The target was an Fe2OG dioxygenase domain-containing protein from Miridae.

Target sequence: MRYEALSDLYYLPNFITENEENFIFDKVNSAPKPKWVQLLNRRLQNWGGNPTKNGMILEPIPTWLQIFMDRIDQLDAFNDGQIKTNHVLVNEYLPGQGIMPHEDGPMFYPTIATISCGSGTVLKFERKPIQDCDTEDANDLPQNVSLYLERRSLVLVKGHLYRNYLHSIEELKSDRISTEICNLSSLDYQDGDRIDRDTRLSLTIRHALKVCKLKLRLGR

Starting nanobody, numbered sequentially along the chain: QVQLVESGGGLVQPGGSLRLSCAASGSTVSDFNMGWYRQAPGEQRESVASMARVGYTRYADSVKGRFTISRDNAKNTVALQMNSLKPEDTAVYYCHAEDFGGLIESDYWGQGTQVTVSS

A model of the two together, with the target as the first chain:
């Protein structure tokens, strides 16, 4: 099915191998305890720097993670390849966990690249209330978009899907595949299938627009 | 800087009602995803109800139809109306605010208010 808004949505199944998936789990789970931040419905790790209100304070990205960022950079998805990714948010979702409708906001270049590991999930987009930013195409946009993210897949979310939609993951222990799943033709699943969730790691790879090359002036 | 203060807890008989209130200071409740969580002794903290910044609400299955989350932007508060209370609703209830898309992905918790449902 063709949607005008879906020109900003790319889904690549099997973007990483099973061995790479296991490697990512190993490296993420080997992180020092202080690298983890426990939020209500997930825990996360920030790589590439610490975001602040004055920009991201750059930190070196470990070699194991840079490999995947370089692979994303080779897709030229960030300003036609003129921008290199510099930030990775690792999220861990257990079955029944999710994330409420939100936007990633203006500190990032408006492209999100997300690698999914360990489990699938449904990523939902809902159109934002009337906004004065980049509303030119809003009248032709679908109100709701649902995408099934398989393990080992890549999703790219660009342009008006980034700017004009809130995205979320429902707090479910299983997902039902339906004809409303916009990438159904790219899946190994069929309408009516029910898929139990397991522990999901996601690597959300972005470009922070404003960076600080030095630590905060108030101290180390 | 952001502070959340719960009120309205107490002792109530089964079948009764309570209204919890969460007053925010240091920021505006409409800038956050707001929620109510509860923790009974010896158990993990669990989601009860939540409201996204844009007003989208979610409820735990165990409280659907009995509890209602609401937001009053003028008073800078979030409330939880709890009806048809059961002994299993006994817990400390916490107000929660979560910041997205900003400088730091972080959350804030109130100190909690005890709700006891007992005959």
């Amino acid at each position: 099915m063709r949607y005008e808004a879906l020109s900003d949505l790319y889904y690549l199944p099997n973007f990483i191998t099973e061995n790479e998936e296991n490697f990512i789990f190993d490296k993420v789970n080997s992180a020092p305890k202080p690298k983890w931040v426990q939020l209500l419905n997930r825990r996360l790790q920030n790589w590439g720097g610490n975001p602040t209100k004055n920009g991201m304070i750059l930190e070196p990205i470990p070699t194991w993670l840079q490999i995947f960022m370089d692979r994303i950079d080779q897709l030229d998805a960030f300003n036609d390849g003129q921008i290199k990714t510099n930030h990775v948010l690792v999220n861990e979702y257990l079955p029944g966990q999710g994330i409420m409708p939100h936007e990633d906001g203006p500190m990032f270049y408006p492209t999100i690249a997300t690698i999914s590991c360990g489990s699938g999930t449904v990523l939902k987009f809902e159109r934002k209330p009337i906004q004065d930013c980049d509303t030119e195409d809003a009248n032709d946009l679908p109100q709701n978009v649902s995408l099934y993210l398989e393990r080992r897949s890549l999703v790219l979310v660009k342009g008006h899907l980034y700017r004009n939609y809130l995205h979320s993951i429902e707090e479910l222990k299983s997902d039902r595949i339906s004809t409303e799943i916009c990438n159904l033709s790219s899946l190994d699943y069929q309408d009516g299938d029910r898929i139990d969730r397991d522990t999901r790691l996601s690597l959300t790879i972005r470009h922070a627009l404003k960076v600080c090359k030095l630590k905060l002036r108030l101290g180390r | 800087q952001v502070q959340l203060v719960e009120s309205g807890g107490g002792l109530v008989q089964p079948g009764g009602s309570l209204r919890l209130s969460c007053a925010a200071s240091g920021s505006t409740v409409s800038d956050f995803n707001m929620g109510w969580y509860r923790q009974a002794p010896g158990e993990q903290r669990e989601s009860v109800a939540s409201m996204a910044r844009v007003g989208y609400t979610r409820y735990a299955d165990s409280v659907k139809g009995r509890f209602t989350i609401s937001r009053d932007n003028a008073k800078n508060t979030v409330a939880l109306q709890m009806n048809s209370l059961k002994p299993e609703d006994t817990a400390v209830y916490y107000c929660h605010a979560e910041d997205f898309g900003g400088l730091i992905e972080s959350d804030y918790w109130g100190q909690g208010t005890q709700v006891t449902v007992s005959s």

Nothing was measured in the laboratory; all structures and outcomes were computational predictions.

## Design 1: E105→P

As a result of E105→P in CDR3, predicted affinity rose sharply. The starting nanobody could not be placed reliably on the target, whereas the edited one adopted a defined position with P105 against target L44 and L89. A nonpolar ring probably suited these leucines better than a carboxylate, and may also have stiffened the loop. This design became the baseline.

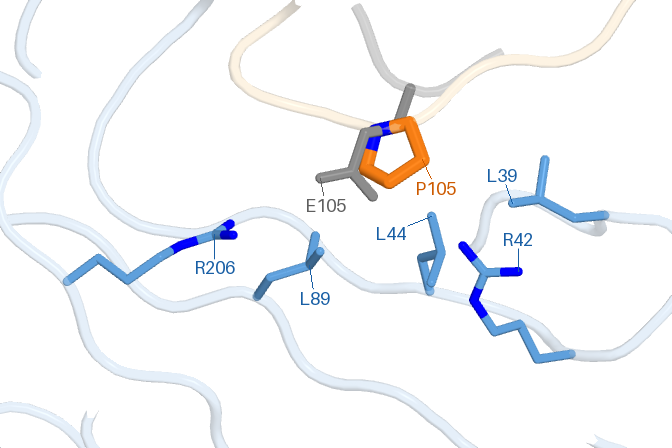
E105→P is shown near target L44 and L89, with the old side chain gray, the new one orange and target residues blue. Only one of the repeated predictions is pictured each time, with dashes for its possible hydrogen bonds; the description keeps to bonds found in a majority of the models.

## Design 2: V54→L and L103→R

With V54→L in CDR2 and L103→R in CDR3 installed, the nanobody was predicted to be a far inferior binder. In the baseline, V54 rested on target L166, and L103 lay among target P51, M56, M107 and F108. The variant had no reliable placement. Burying a charge in that hydrophobic patch was a plausible cause, although the edits were not separated. Both were discarded.

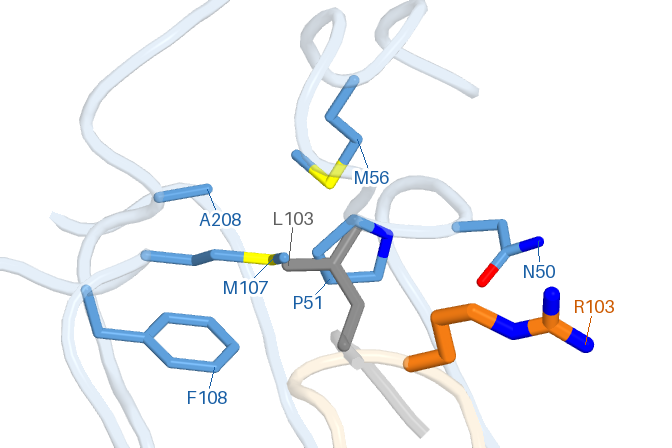
L103→R is shown among target P51, M56, M107 and F108.

## Design 3: R53→H and I104→W

The binder with R53→H in CDR2 and I104→W in CDR3 was a much weaker predicted hit than the baseline. Binder R53 had formed a salt bridge with target E103, despite the nearby positive charge of target K128, and binder I104 had leaned on target N46. No dependable complex emerged after editing. Loss of the charge pair or the bulk of tryptophan could have been responsible, and neither edit was kept.

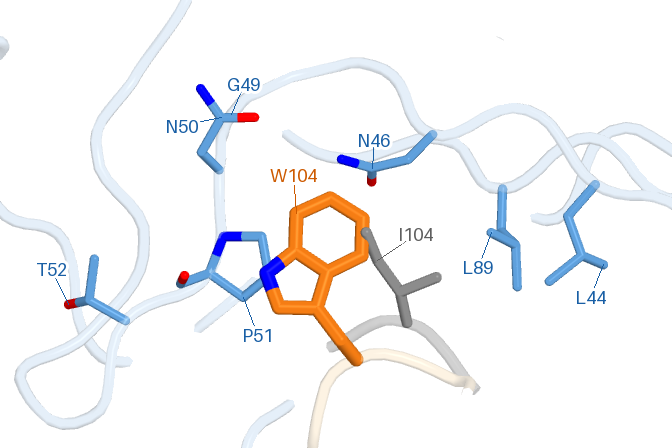
I104→W is laid onto the baseline pose near target N46, N50 and P51.

## Design 4: G102→Y

The CDR3 edit G102→Y registered a fall in predicted affinity. Glycine had grazed target M107 and F108, while tyrosine grazed only M107, and binder R58 gained a hydrogen bond to target S168. The aromatic ring thus found no substantial packing, but these small changes did not explain the decline. Glycine stayed in the baseline.

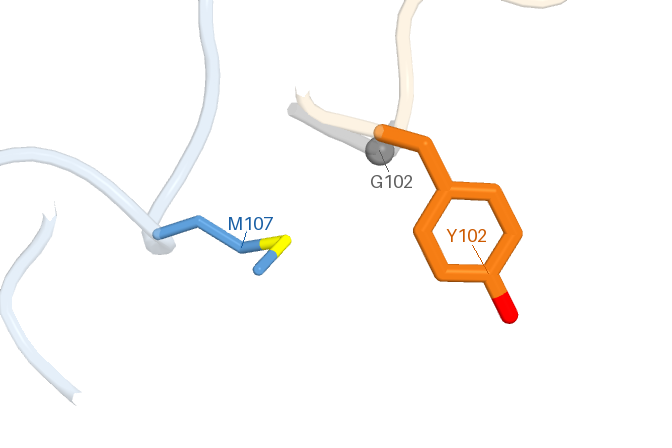
G102→Y is shown beside target M107.

## Design 5: L103→N

The L103→N form of the binder was predicted to grip the target less tightly. Asparagine gave up leucine's contacts with target P51, M56, M107 and F108, instead resting on target H87 and hydrogen bonding to it and to the backbone of target G49. Binder I104 reached target N50, while binder N33 lost its hydrogen bond to the target P101 backbone. The new polar bonds apparently did not repay the lost hydrophobic burial, and leucine was retained.

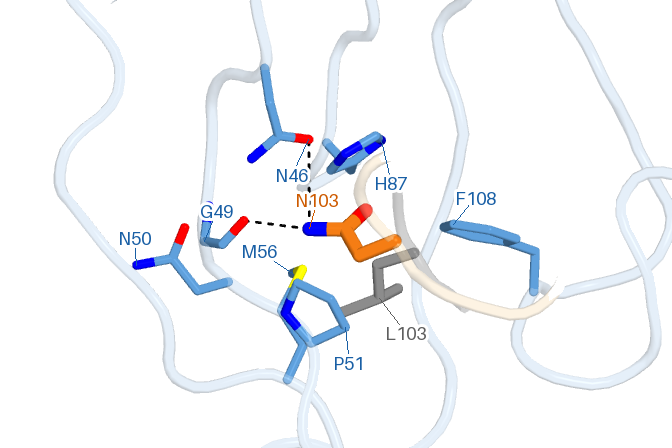
L103→N is shown with target G49, P51, M56, H87 and F108.

## Design 6: F100→L and I104→Y

After F100→L and I104→Y in CDR3, predicted affinity held. Binder L100 kept phenylalanine's contacts with target I99 and H102, added target M100, and hydrogen bonded through its backbone to target R42. Binder Y104 retained target N46 and added P51. The binder's L103 backbone also bonded to target H87, but its N33 and E98 lost their links to target P101 and R42, respectively. Gains and losses may have cancelled, and the baseline stood.

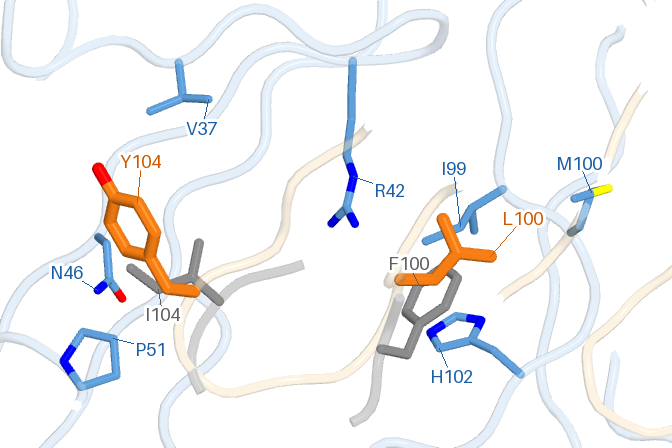
F100→L and I104→Y are shown with target R42, N46, P51, I99, M100 and H102.

## Design 7: P105→Y and S106→R

With P105→Y and S106→R in CDR3, the nanobody was expected to be a much poorer binder. Binder P105 had sat against target L44 and L89, and S106 had only brushed target L39; the variant could not be positioned with confidence. Removing proline may have undone the benefit seen in design 1, though arginine could also have contributed. The pair was dropped.

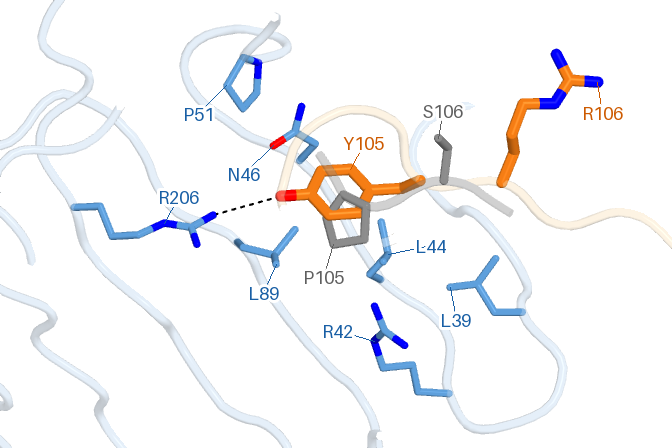
P105→Y and S106→R are shown near target L39, L44 and L89.

## Design 8: N33→A and G101→M

The binder carrying N33→A in CDR1 and G101→M in CDR3 was a far stronger predicted hit than the baseline. Binder N33 had contacted target M100 and hydrogen bonded to the target P101 backbone, whereas alanine touched both only lightly. Binder G101 had skimmed target M107, but methionine settled against target G105 and P106. In the framework, Y37 gained packing and a hydrogen bond with target E171, and Q44 bonded to target K173.

Added nonpolar contact in CDR3, a smaller CDR1 side chain, or both may have let the nanobody seat better. The edits entered the baseline together.

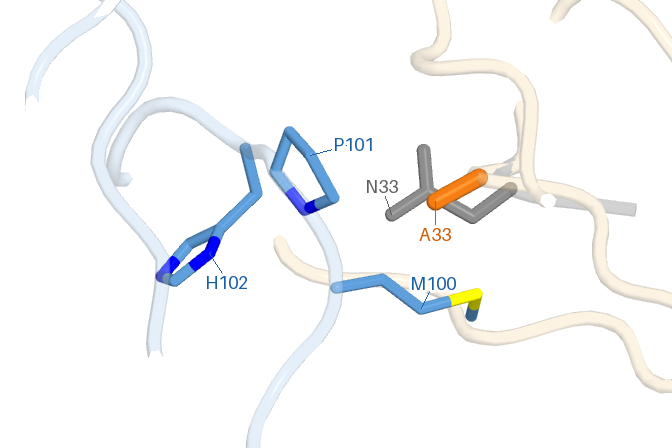
N33→A is shown beside target M100, P101 and H102.

## Design 9: E98→A and P105→A

For E98→A and P105→A in CDR3, predicted affinity was sharply down. Binder A98 lost the salt bridge to target R42 and merely grazed target M100. Binder A105 exchanged proline's packing against target L44 and L89 for glancing contacts with L39, R42 and L44, and binder H96 left target L40. New contacts from binder A33 and F100 to target M100, and from the binder L103 backbone to target R206, evidently did not compensate. Either truncation could have been costly, and neither was adopted.

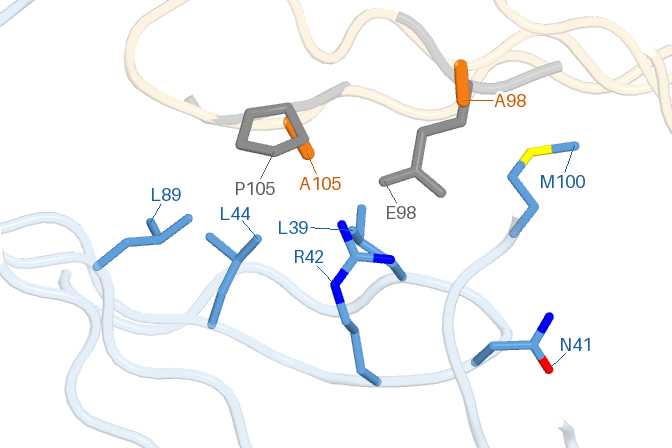
E98→A and P105→A are shown with target R42, L44, L89 and M100.

## Design 10: V54→Y, R58→N and L103→V

The form with V54→Y and R58→N in CDR2 and L103→V in CDR3 had a looser modelled grip. Binder Y54 kept target L166, added K128 and P129, and hydrogen bonded to target E103; binder A33 and Y56 also gained contacts. However, N58 lost all of arginine's interactions, including the salt bridge to target E126 and hydrogen bond to S168. The shorter V103 no longer reached target M56, and the framework released target E171 and K173. These losses probably outweighed the gains, and the baseline was unchanged.

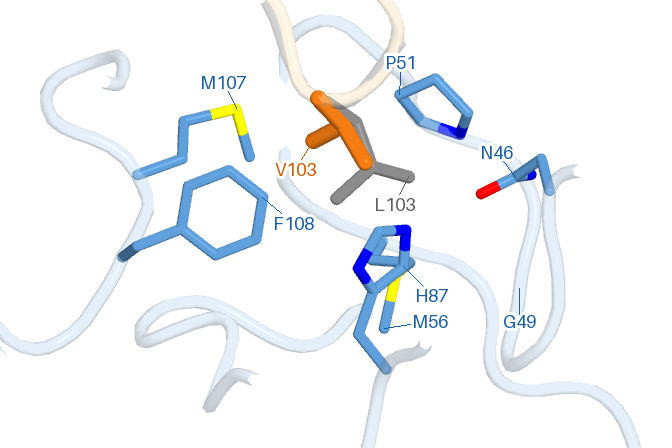
L103→V is shown among target P51, M56, H87, M107 and F108.

## Design 11: T28→S

Following T28→S in CDR1, predicted affinity stayed about the same. Neither residue made steady contact with the target, so removing a methyl group presumably mattered little. The edit was not carried forward from this design.

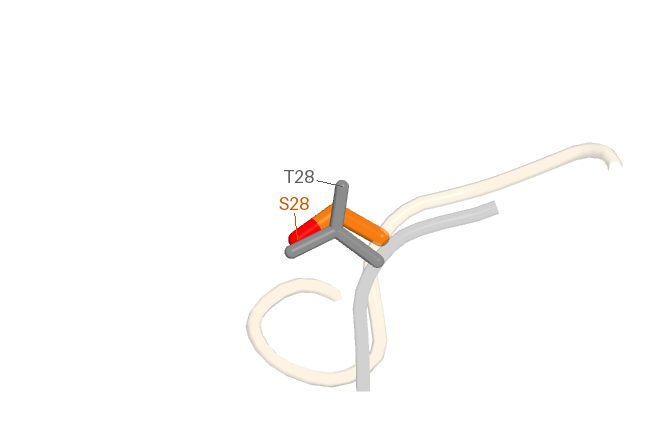
T28→S is shown with no target residue close enough to draw.

## Design 12: F100→Y

With F100→Y installed in CDR3, the nanobody was computed to be a markedly inferior binder. Tyrosine still lay against target I99 and H102, but the backbone hydrogen bond to target G105 disappeared. Binder Y37 also lost its packing against target E171, and Q44 its bond to target K173. The added hydroxyl may have been hard to accommodate, shifting the binder. Phenylalanine was retained.

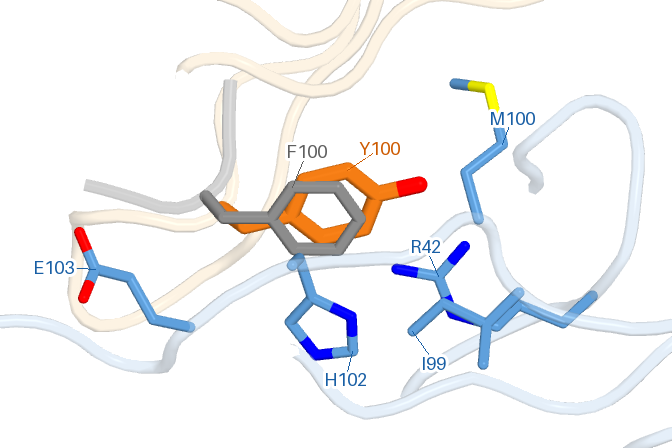
F100→Y is shown beside target I99 and H102.

## Design 13: T28→S, Y56→N and G102→L

The binder with T28→S in CDR1, Y56→N in CDR2 and G102→L in CDR3 was a stronger predicted hit than the baseline. Binder N56 gave up tyrosine's contact with target P101, preserved packing against E126 and L166 and the hydrogen bond to E126, and added a bond to the target R127 backbone. Binder V54 gained target P129. Binder S28 remained off the interface, and L102, like glycine, only brushed target M107 and F108. The contacts suggested a better CDR2 fit, although Y56→N was not tested alone. All three edits joined the baseline.

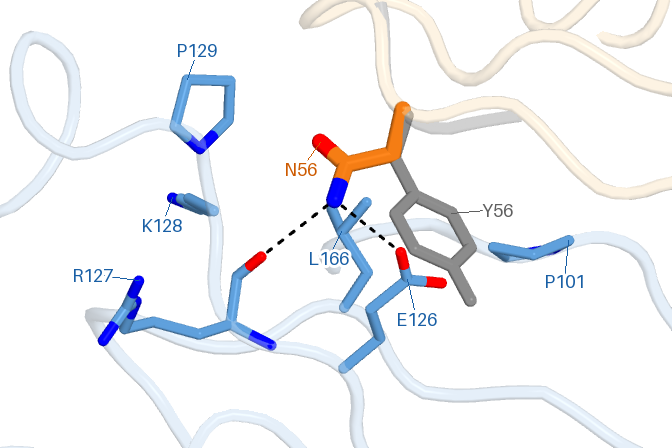
Y56→N is shown with target P101, E126, R127 and L166.

## Design 14: G35→R, E98→D and F100→L

The combination of G35→R in CDR1 with E98→D and F100→L in CDR3 registered lower predicted affinity. Where glycine had grazed target M100, R35 packed against it and formed a salt bridge with target E171. Binder D98 also met M100 but lost the bridge to target R42, perhaps because aspartate was too short. Binder L100 kept target I99 and H102 without the backbone bond to G105. Elsewhere, binder M101 and L103 gained contacts, while S50 and V54 lost target M100 and D132, respectively. None of the edits was kept.

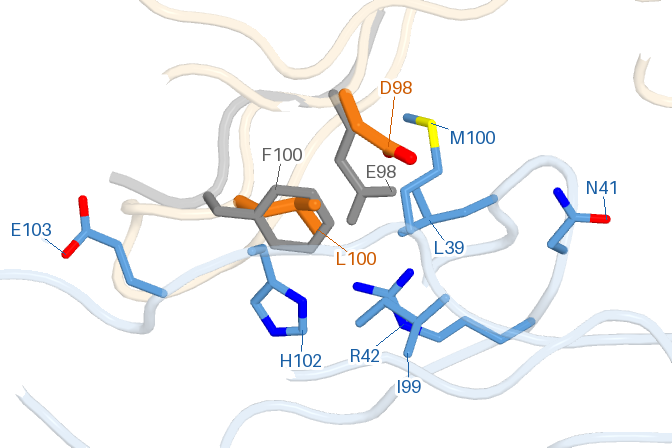
E98→D and F100→L are shown with target R42, I99, M100 and H102.

## Design 15: G35→T, T57→I and F100→L

The G35→T, T57→I and F100→L form was predicted to grip about as tightly as the baseline. Binder T35 still only grazed target M100, and I57 in CDR2 lost a faint contact with target E126. Binder L100 again kept target I99 and H102 but not the bond to G105. Leucine therefore seemed tolerable, pointing toward G35→R or E98→D as the difficulty in design 14. The baseline remained in place.

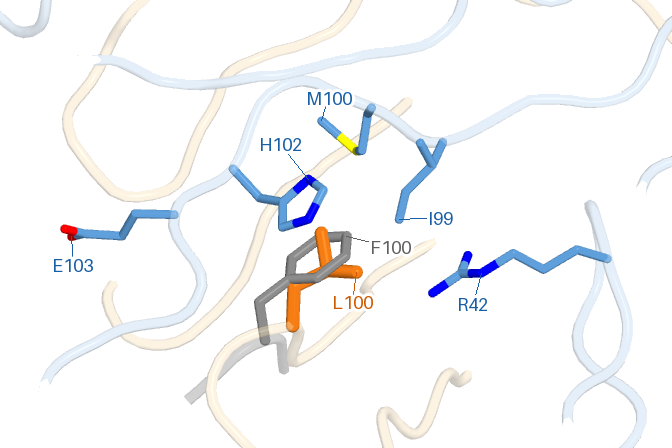
F100→L is shown near target I99, M100 and H102.

## Design 16: V54→L, L102→V and D107→N

As a result of V54→L in CDR2 and L102→V and D107→N in CDR3, predicted affinity fell steeply. Binder L54 retained target D132 but traded P129 and L166 for K128, and binder V102 lost a light touch on target F108. Binder N107 stayed against target L39 but lacked aspartate's hydrogen bond to the L40 backbone. A poorer CDR2 fit and the missing bond were both plausible causes, and the edits were discarded.

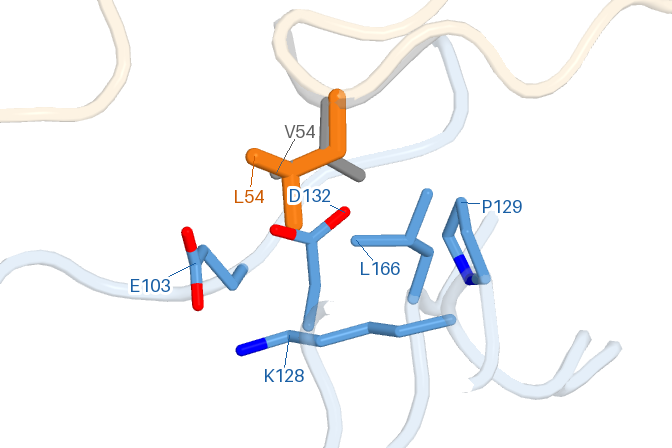
V54→L is shown with target K128, P129, D132 and L166.

## What the predictions favored

Design 13 was the best overall, with far stronger predicted binding than the starting nanobody. It carried T28→S, N33→A, Y56→N, G101→M, G102→L and E105→P.

Final sequence: QVQLVESGGGLVQPGGSLRLSCAASGSSVSDFAMGWYRQAPGEQRESVASMARVGNTRYADSVKGRFTISRDNAKNTVALQMNSLKPEDTAVYYCHAEDFMLLIPSDYWGQGTQVTVSS

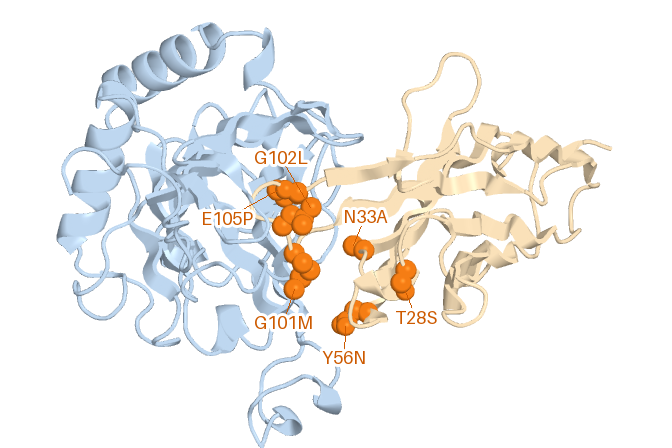
The final complex is shown with the target pale blue, the binder pale orange and side chains that differ from the start as orange spheres.

The predictions favored a largely nonpolar CDR3 core: proline at 105 against target L89, leucine at 103 among target P51, M56, H87 and F108, and phenylalanine or leucine at 100 against target I99 and H102. Methionine at 101, lying on target G105 and P106, was favored together with alanine at 33.

Around this core, the best design paired binder R53, R58 and E98 with the opposite charges of target E103, E126 and R42, respectively. Binder N56 and D107 hydrogen bonded to the target backbone, V54 supplied compact nonpolar packing, and framework Y37, R45 and W109 gathered around target L40. Support for these positions came from contacts or combined edits, so their individual worth remained uncertain.

The predictions disfavored tyrosine at binder positions 100 and 102, and a polar residue at 103. They also disfavored every combination that replaced P105, enlarged V54 or edited a salt-bridging residue. Extra hydrogen bonds were no assurance of better predicted binding when they came at the cost of hydrophobic packing.